# Substitutions in a nanobody against a bacterial STAS domain protein

The starting design is a nanobody (VHH) of 119 residues, modelled against a bacterial STAS domain-containing protein. All structures and binding outcomes here come from computation, not measurement.

Target sequence: MNIQLRSSAKGYRLSLAGEIGYAQVNELYQVAQQIAENPKPTTIEWENLHAIHYAGVQVLMALGKSLQNHNLPLRYKEPAPDLYAQLERYGLWQAMIES

Starting nanobody: QVQLVESGGGLVQAGGSLRLSCGASGTTLTPYKMGWYRQASGKQRELVASITIDGSTNYADSVKGRFTISRDNAKNTVYLQMNSLKPEDTAVYYCKATLISGLTLEHYWGQGTQVTVSS

Co-folded model of the target and the binder:
């Protein structure tokens, strides 16, 4: 399972694993819409994610803006080193810090 | 649980001044990049000012020379000094804290304080 959403009283945990290629972006978007419709504090767990399409990063950033509109915290757990290198190479890590 | 609480908002005449404060509980603010954002009714939330861990500042063009962000880590507080206020500065002002710990990234928001500038 590349994308799993879990809900509790404390908020959401959105787990991303394997690869979020172009084929998986629509599923990620649908999950982000579920969060946006009933917003809670959200943690992105991507320790086992090795690659993400640029459109998937855009979905995560849009989710962040949705949570911002509700003043809800957003936490990204530590990415795998190869994912971090990918995000940093394309300037996406800095964009997530700034968002 | 990190909680941010803004204070110091209110009604002020154009040309006046206000000082906003953002206090934190559940953490110390020392390792956080801090920012002030504002959201006017019906508008997108926009960055007003930010201050890094080492004290470097950044300002929106619309507030440069009028607003000053500062931090007092000993008091666990961030400030926004707002001078020469204009009606266009009317908005809810939000404090934001961003933590980078290793490669973990966390964003926290306050609940906001209303600033209303009358003409």
């Amino acid at each position: 399972m590349n994308i799993q959403l879990r809900s509790s009283a404390k908020g959401y945990r959105l787990s991303l694993a394997g690869e979020i290629g172009y084929a998986q972006v629509n599923e990620l978007y649908q999950v982000a819409q579920q969060i946006a419709e009933n917003p809670k504090p959200t943690t992105i767990e991507w320790e086992n994610l090795h690659a993400i399409h640029y459109a998937g990063v855009q979905v995560l950033m849009a989710l962040g803006k949705s949570l911002q509109n509700h003043n809800l915290p957003l936490r990204y757990k530590e990415p795998a080193p190869d994912l971090y290198a990918q995000l940093e190479r394309y300037g996406l890590w800095q964009a997530m810090i700034e968002s | 649980q990190v909680q941010l609480v803004e204070s110091g908002g209110g009604l002020v005449q154009a040309g006046g001044s206000l000082r906003l404060s953002c206090g934190a509980s559940g953490t110390t603010l020392t390792p956080y990049k801090m920012g002030w954002y504002r959201q006017a009714s019906g508008k997108q939330r926009e960055l007003v000012a930010s201050i890094t861990i080492d004290g470097s500042t950044n300002y929106a063009d619309s507030v440069k020379g009028r607003f000053t962000i500062s931090r007092d880590n000993a008091k666990n507080t961030v400030y926004l000094q707002m001078n020469s206020l204009k009606p266009e500065d009317t908005a809810v002002y939000y404090c934001k804290a961003t933590l980078i710990s290793g490669l973990t990234l966390e964003h926290y928001w306050g609940q906001g304080t209303q600033v209303t500038v009358s003409s």

Residues are numbered sequentially along each chain, without an antibody numbering scheme.

The nanobody lays its CDR3 loop along a strand of the target, where its L105 and H107 form backbone hydrogen bonds with the target's Y76 and L74. Other CDR3 side chains reach nearby loops and helices. Framework residues R45, Y94 and W109 meet the target around Q68 and N71, and K33 in CDR1 forms a salt bridge with the target's E98.

Each mutant is compared with the parent sequence, the best design up to that point.

## The flanks of CDR3

What happens when the nanobody changes from I to S at position 100?

Prediction: The mutant binds worse, and the parent sequence stays. In CDR3, I100 rests against the target's I97, whereas serine only grazes I97 and W93. A short polar side chain probably covers this hydrophobic surface less well.

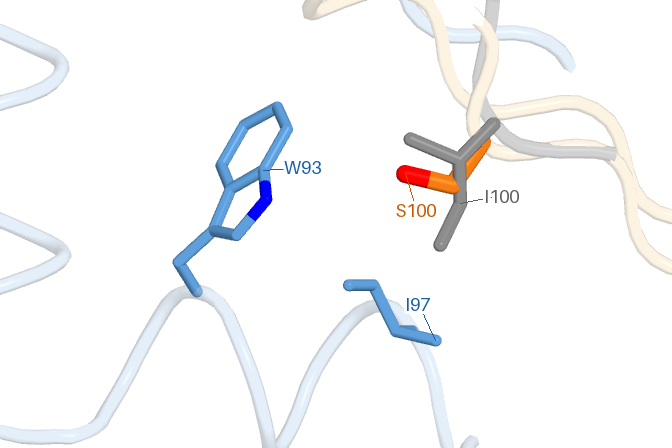
I to S at position 100 beside the target's W93 and I97, with the old side chain gray, the new one orange and target residues blue. Dashes in these pictures mark polar contacts in a single prediction; the description keeps to bonds found in a majority of the models.

How does Y to E at position 108 fare?

Prediction: This substitution is predicted to be strongly deleterious and is dropped. The nanobody's Y108, at the end of CDR3, lies against the target's P73. With glutamate, the complex cannot be modelled reliably. A charged group may be poorly suited to the nonpolar proline ring.

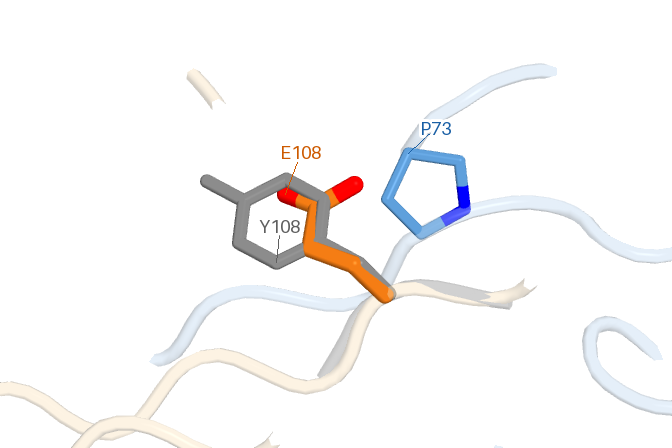
Y to E at position 108, with the target's P73.

What is the effect of K to G at position 96?

Prediction: The mutant is predicted to bind better and becomes the parent sequence. K96, at the base of CDR3, hydrogen bonds to the backbone of the target's S99, while glycine makes no lasting contact. The nanobody's L105 and H107 also lose their contacts with the target's M96. These losses do not explain the gain, though glycine might let the loop settle more comfortably.

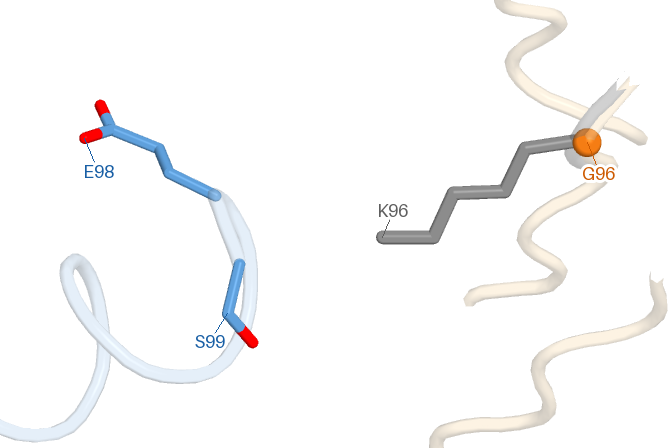
K to G at position 96, near the target's E98 and S99.

## CDR3 along the target's strand

What comes of combining L to M at position 103 with Y to F at position 108?

Prediction: The pair is predicted to bind much worse and is set aside. The nanobody's L103 sits among the target's E78, P79, Y84 and W93. Methionine keeps the first three contacts but loses W93, while F108 still meets the target's P73. Elsewhere, the nanobody's L105 regains the target's M96, and H107 loses side-chain packing against the target's L74. A poorer fit at position 103 is plausible, but the two effects cannot be separated.

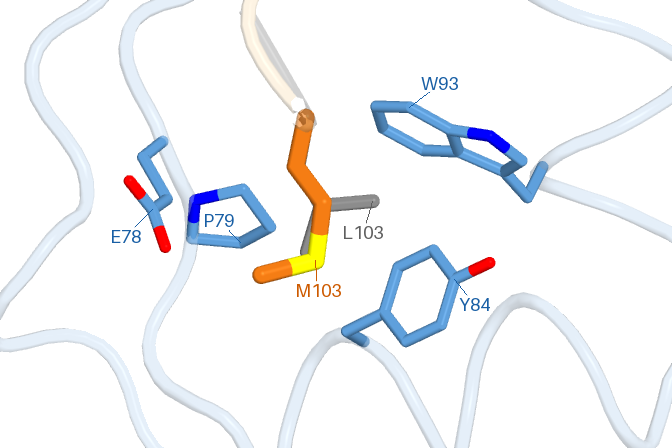
L to M at position 103, among the target's E78, P79, Y84 and W93.

And L to F at position 103 together with Y to W at position 108?

Prediction: A large drop in binding is expected, so the parent sequence stands. Both side chains grow, one in the pocket by the target's Y84 and W93 and the other beside its P73. No dependable pose emerges. Crowding is possible at either site.

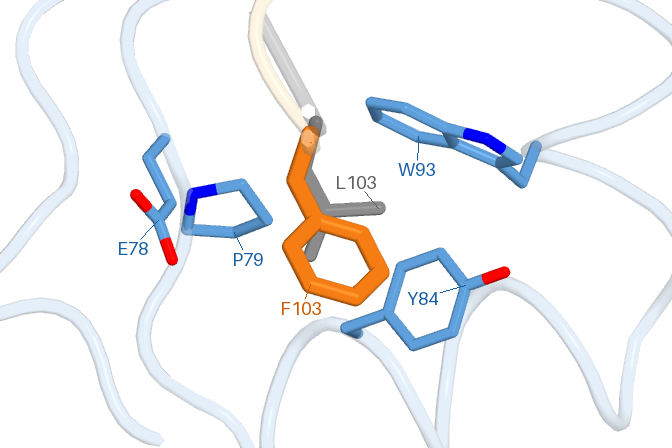
L to F at position 103, with the target's E78, P79, Y84 and W93.

What does H to V at position 107 do?

Prediction: It is predicted to be highly deleterious and is not kept. The nanobody's H107 pairs its backbone with the target's L74 and also packs against that residue. Valine could in principle make the same backbone bond, yet the mutant has no trustworthy pose. This suggests that the shape or polarity of the histidine ring matters.

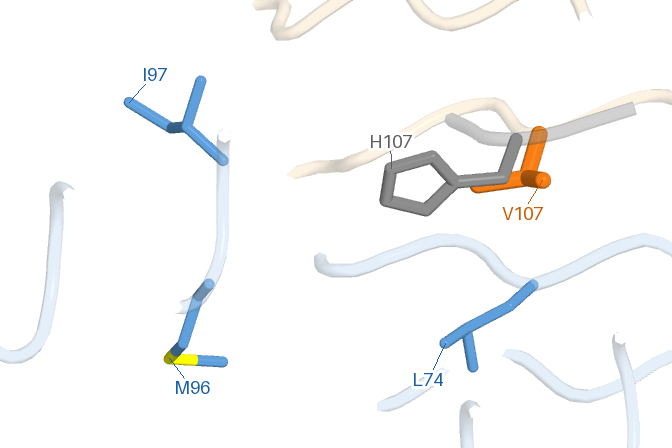
H to V at position 107, overlaid on the parent's pose, with the target's L74, M96 and I97.

What follows from T to V at position 98 plus T to D at position 104?

Prediction: Together they are predicted to be beneficial, and both pass into the parent sequence. The nanobody's position 98 has no stable target contact before or after. At position 104, threonine's packing against the target's R75 gives way to a salt bridge from aspartate. Meanwhile the nanobody's E106 loses its own salt bridge to R75, and H107 stops packing against the target's L74. An acid suits the positive arginine, but one bridge has replaced another, and neither substitution can be credited alone.

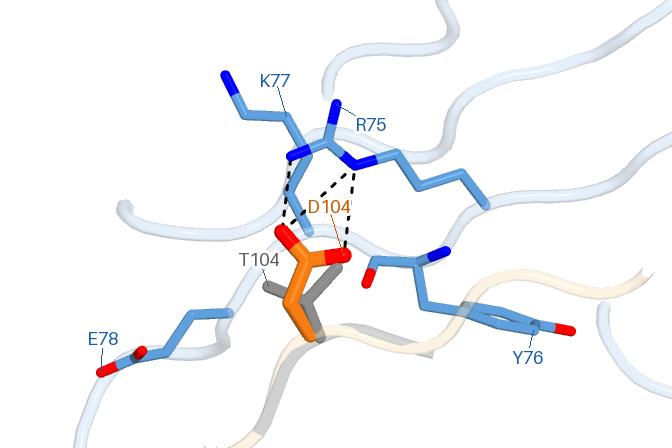
T to D at position 104, beside the target's R75, Y76, K77 and E78.

How does the new parent respond to D to Y at position 104?

Prediction: The mutant is expected to bind far worse and is discarded. Tyrosine removes the charge that pairs with the target's R75 and adds a large ring, leaving the pose uncertain. Either the bulk or the lost charge could be responsible.

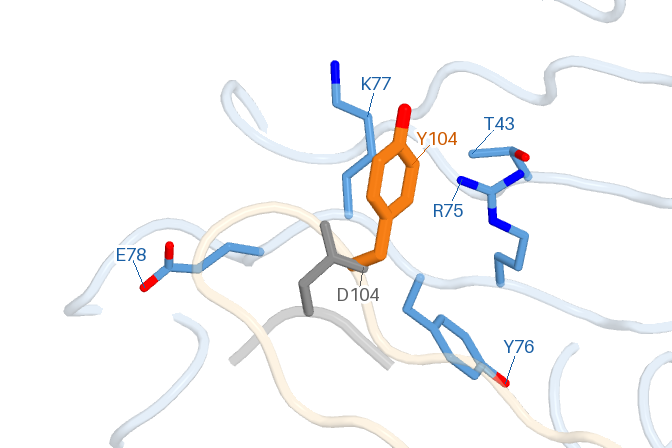
D to Y at position 104, with the target's T43 and R75 to E78.

What about L to D at position 103?

Prediction: The predicted effect is severely deleterious, and leucine stays. The nanobody's L103 contacts the target's P79, Y84 and W93, along with E78. The aspartate mutant cannot be placed with confidence. Putting a negative charge among nonpolar rings and next to another acid is likely to be costly.

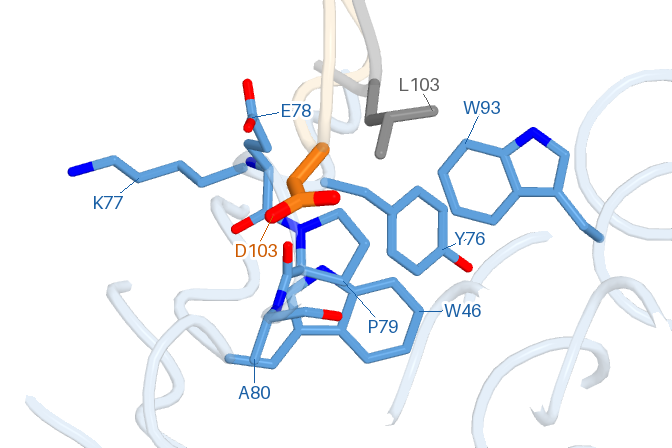
L to D at position 103, overlaid on the parent's pose, near target residues including E78, P79 and W93.

What results from Y to A at position 108?

Prediction: Binding is predicted to improve, and this mutant is the new parent sequence. Alanine only brushes the target's P73, where tyrosine packs against it. However, the nanobody's neighboring H107 gains a hydrogen bond to the backbone of the target's M96 and a contact with I97. Removing the ring may allow H107 to seat better. The earlier result with glutamate, in a different parent, therefore more likely reflects its charge than the loss of the ring.

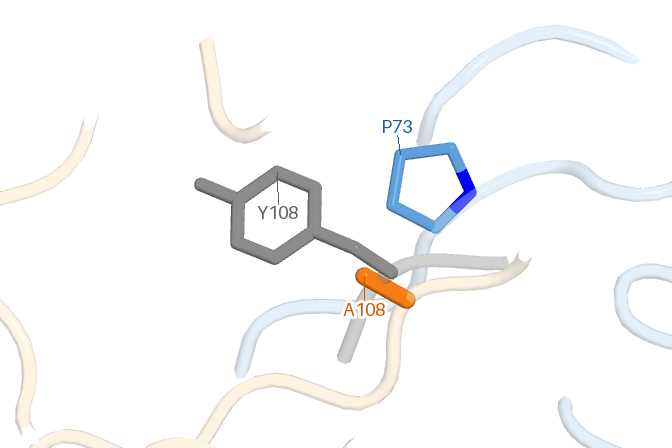
Y to A at position 108, next to the target's P73.

## Around the target's R75 and L74

What is the outcome of D to E at position 104?

Prediction: The substitution is predicted to be neutral, so aspartate is retained. In this parent, the nanobody's D104 forms a salt bridge with the target's R75 and a hydrogen bond to the backbone of E78. The longer glutamate keeps the bridge and trades the hydrogen bond for contact with the target's K77. The nanobody's E106 gains the target's P73, while L105 loses the target's M96. These exchanges appear to balance.

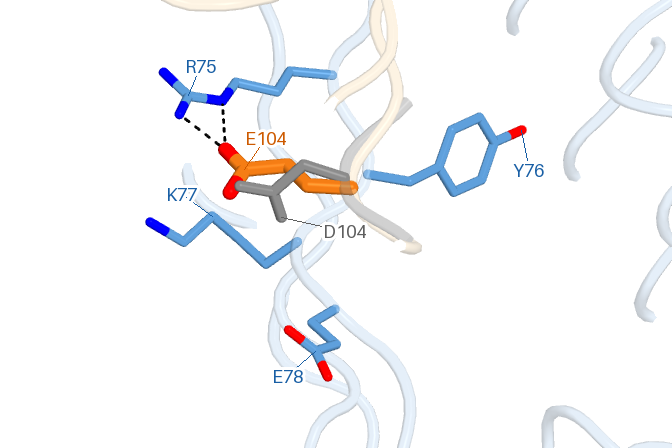
D to E at position 104, with the target's R75, Y76, K77 and E78.

How does D to Y at position 104 fare in the parent that carries A108?

Prediction: It is again predicted to bind much worse and is not adopted. Aspartate's links to the target's R75 and E78 have no reliable replacement, since the pose is unresolved. Tyrosine seems unsuitable in both backgrounds.

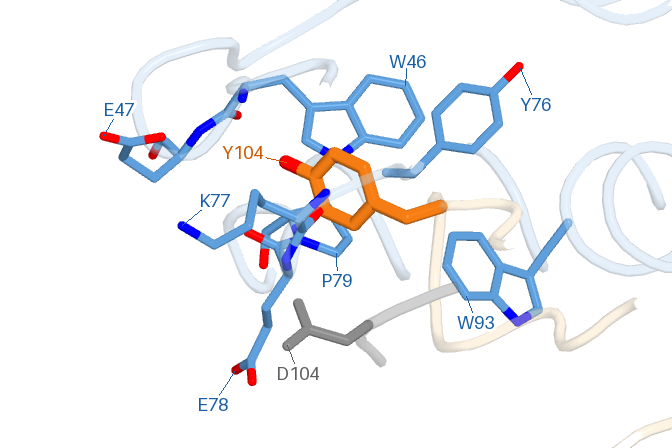
D to Y at position 104, overlaid on the parent's pose, near target residues including Y76, K77 and E78.

What happens with H to M at position 107?

Prediction: The mutant is expected to bind far worse, and histidine remains. The nanobody's H107 now links the target's L74, M96 and I97. Methionine is flexible and lacks the ring's hydrogen-bonding nitrogens, and it yields no credible pose. Taken with valine, this suggests that hydrophobicity alone is insufficient here.

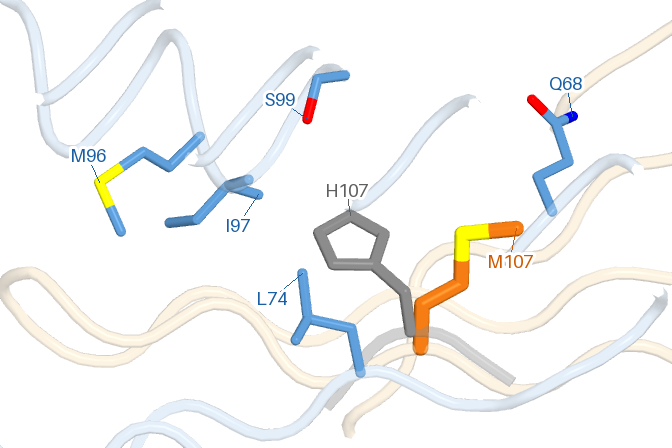
H to M at position 107, overlaid on the parent's pose, with the target's Q68, L74, M96, I97 and S99.

What is the effect of going back from D to T at position 104?

Prediction: Predicted binding is about the same, and the parent sequence keeps D104. Threonine packs against the target's R75, without the salt bridge or the hydrogen bond to E78. The nanobody's E106 resumes its bridge to R75, while H107 loses the target's I97. A charge at position 104 thus seems optional, perhaps because E106 can stand in. Tyrosine's problem is more likely its bulk.

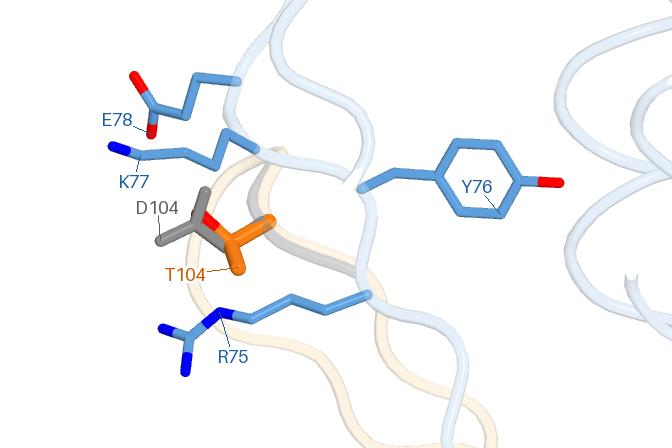
D to T at position 104, beside the target's R75, Y76, K77 and E78.

## The middle of CDR3, and CDR1

What does L to R at position 105 do?

Prediction: This is predicted to be strongly deleterious and is left behind. The nanobody's L105 nestles against the target's Y76, M96 and I97. Arginine preserves the backbone bond to Y76, but of the three packing contacts it keeps only I97. The nanobody's H107 also loses the target's M96 and I97. A long, charged side chain probably fits this hydrophobic patch badly and unsettles its neighbor.

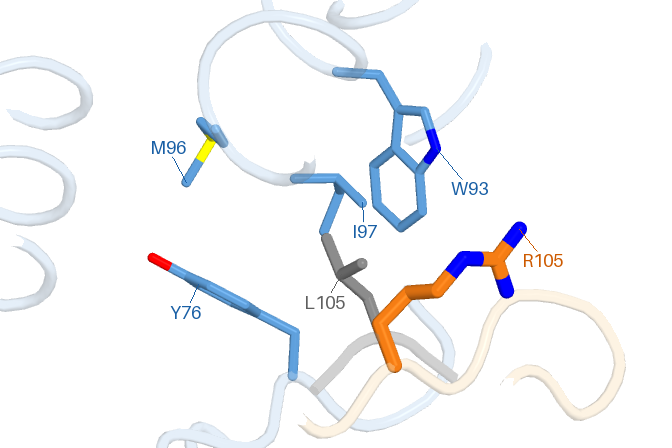
L to R at position 105, with the target's Y76, W93, M96 and I97.

How does L to S at position 29 turn out?

Prediction: The mutant is predicted to bind better and takes over as the parent sequence. Neither leucine nor serine at this CDR1 position makes steady contact with the target, so the contacts offer no explanation. An indirect effect on loop shape is possible.

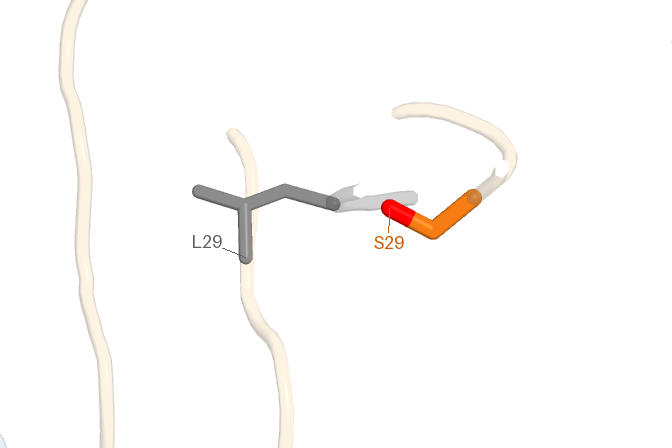
L to S at position 29, with the old binder overlaid on the new pose and no target residue close enough to draw.

What comes of L to F at position 105 along with E to D at position 106?

Prediction: The combination is expected to bind much worse, and neither substitution is kept. In the parent, L105 fits against the target's Y76, W93, M96 and I97, and E106 lies against the target's R75. The mutant gives no reliable pose. Phenylalanine may overfill the patch, or the shorter acid may reach R75 poorly, but neither is tested alone.

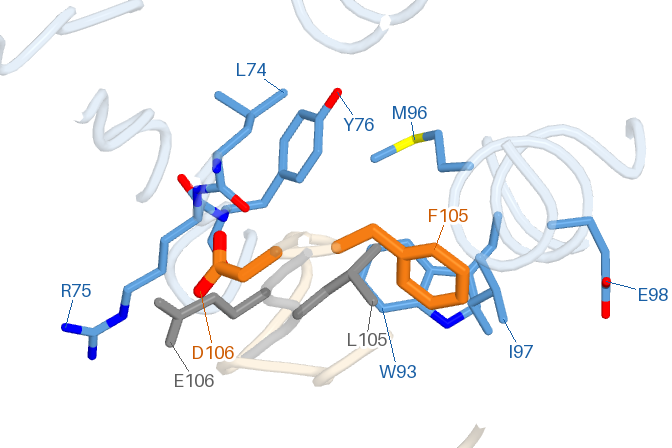
L to F at position 105 and E to D at position 106, overlaid on the parent's pose, with target residues including R75, Y76, W93, M96 and I97.

## What the target wants from a binder

The best design overall carries L to S at position 29, K to G at position 96, T to V at position 98, T to D at position 104 and Y to A at position 108. It is predicted to bind far better than the starting design, and its interface is modelled with confidence.

Final nanobody: QVQLVESGGGLVQAGGSLRLSCGASGTTSTPYKMGWYRQASGKQRELVASITIDGSTNYADSVKGRFTISRDNAKNTVYLQMNSLKPEDTAVYYCGAVLISGLDLEHAWGQGTQVTVSS

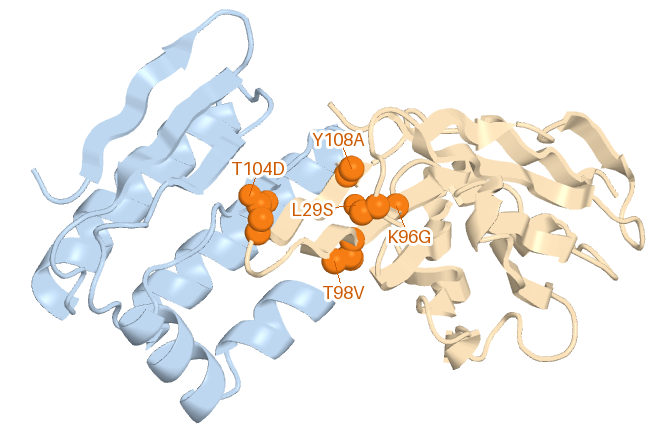
The final complex, with the target pale blue, the nanobody pale orange and the side chains that differ from the start as orange spheres.

The predictions favor a CDR3 that pairs its backbone with the target's L74 and Y76 and sets well-fitted side chains beside that strand. Leucine is preferred at binder positions 103 and 105, facing the hydrophobic surface of the target's Y76, P79, Y84, W93, M96 and I97. Isoleucine at position 100 covers the target's I97, and histidine at position 107 offers both packing and hydrogen bonding.

Beside the target's R75, binder position 104 accepts aspartate, glutamate or threonine. Small residues are favored at positions 29, 96 and 108, where they make little or no contact. The binder's K33 salt bridge and its framework contacts through R45, Y94 and W109 persist, though no substitution tests them.

The predictions argue against aspartate at position 103, arginine at 105, glutamate at 108, tyrosine at 104, serine at 100, and valine or methionine at 107. Swapping either leucine for another hydrophobic residue also looks risky, although that evidence comes only from double mutants.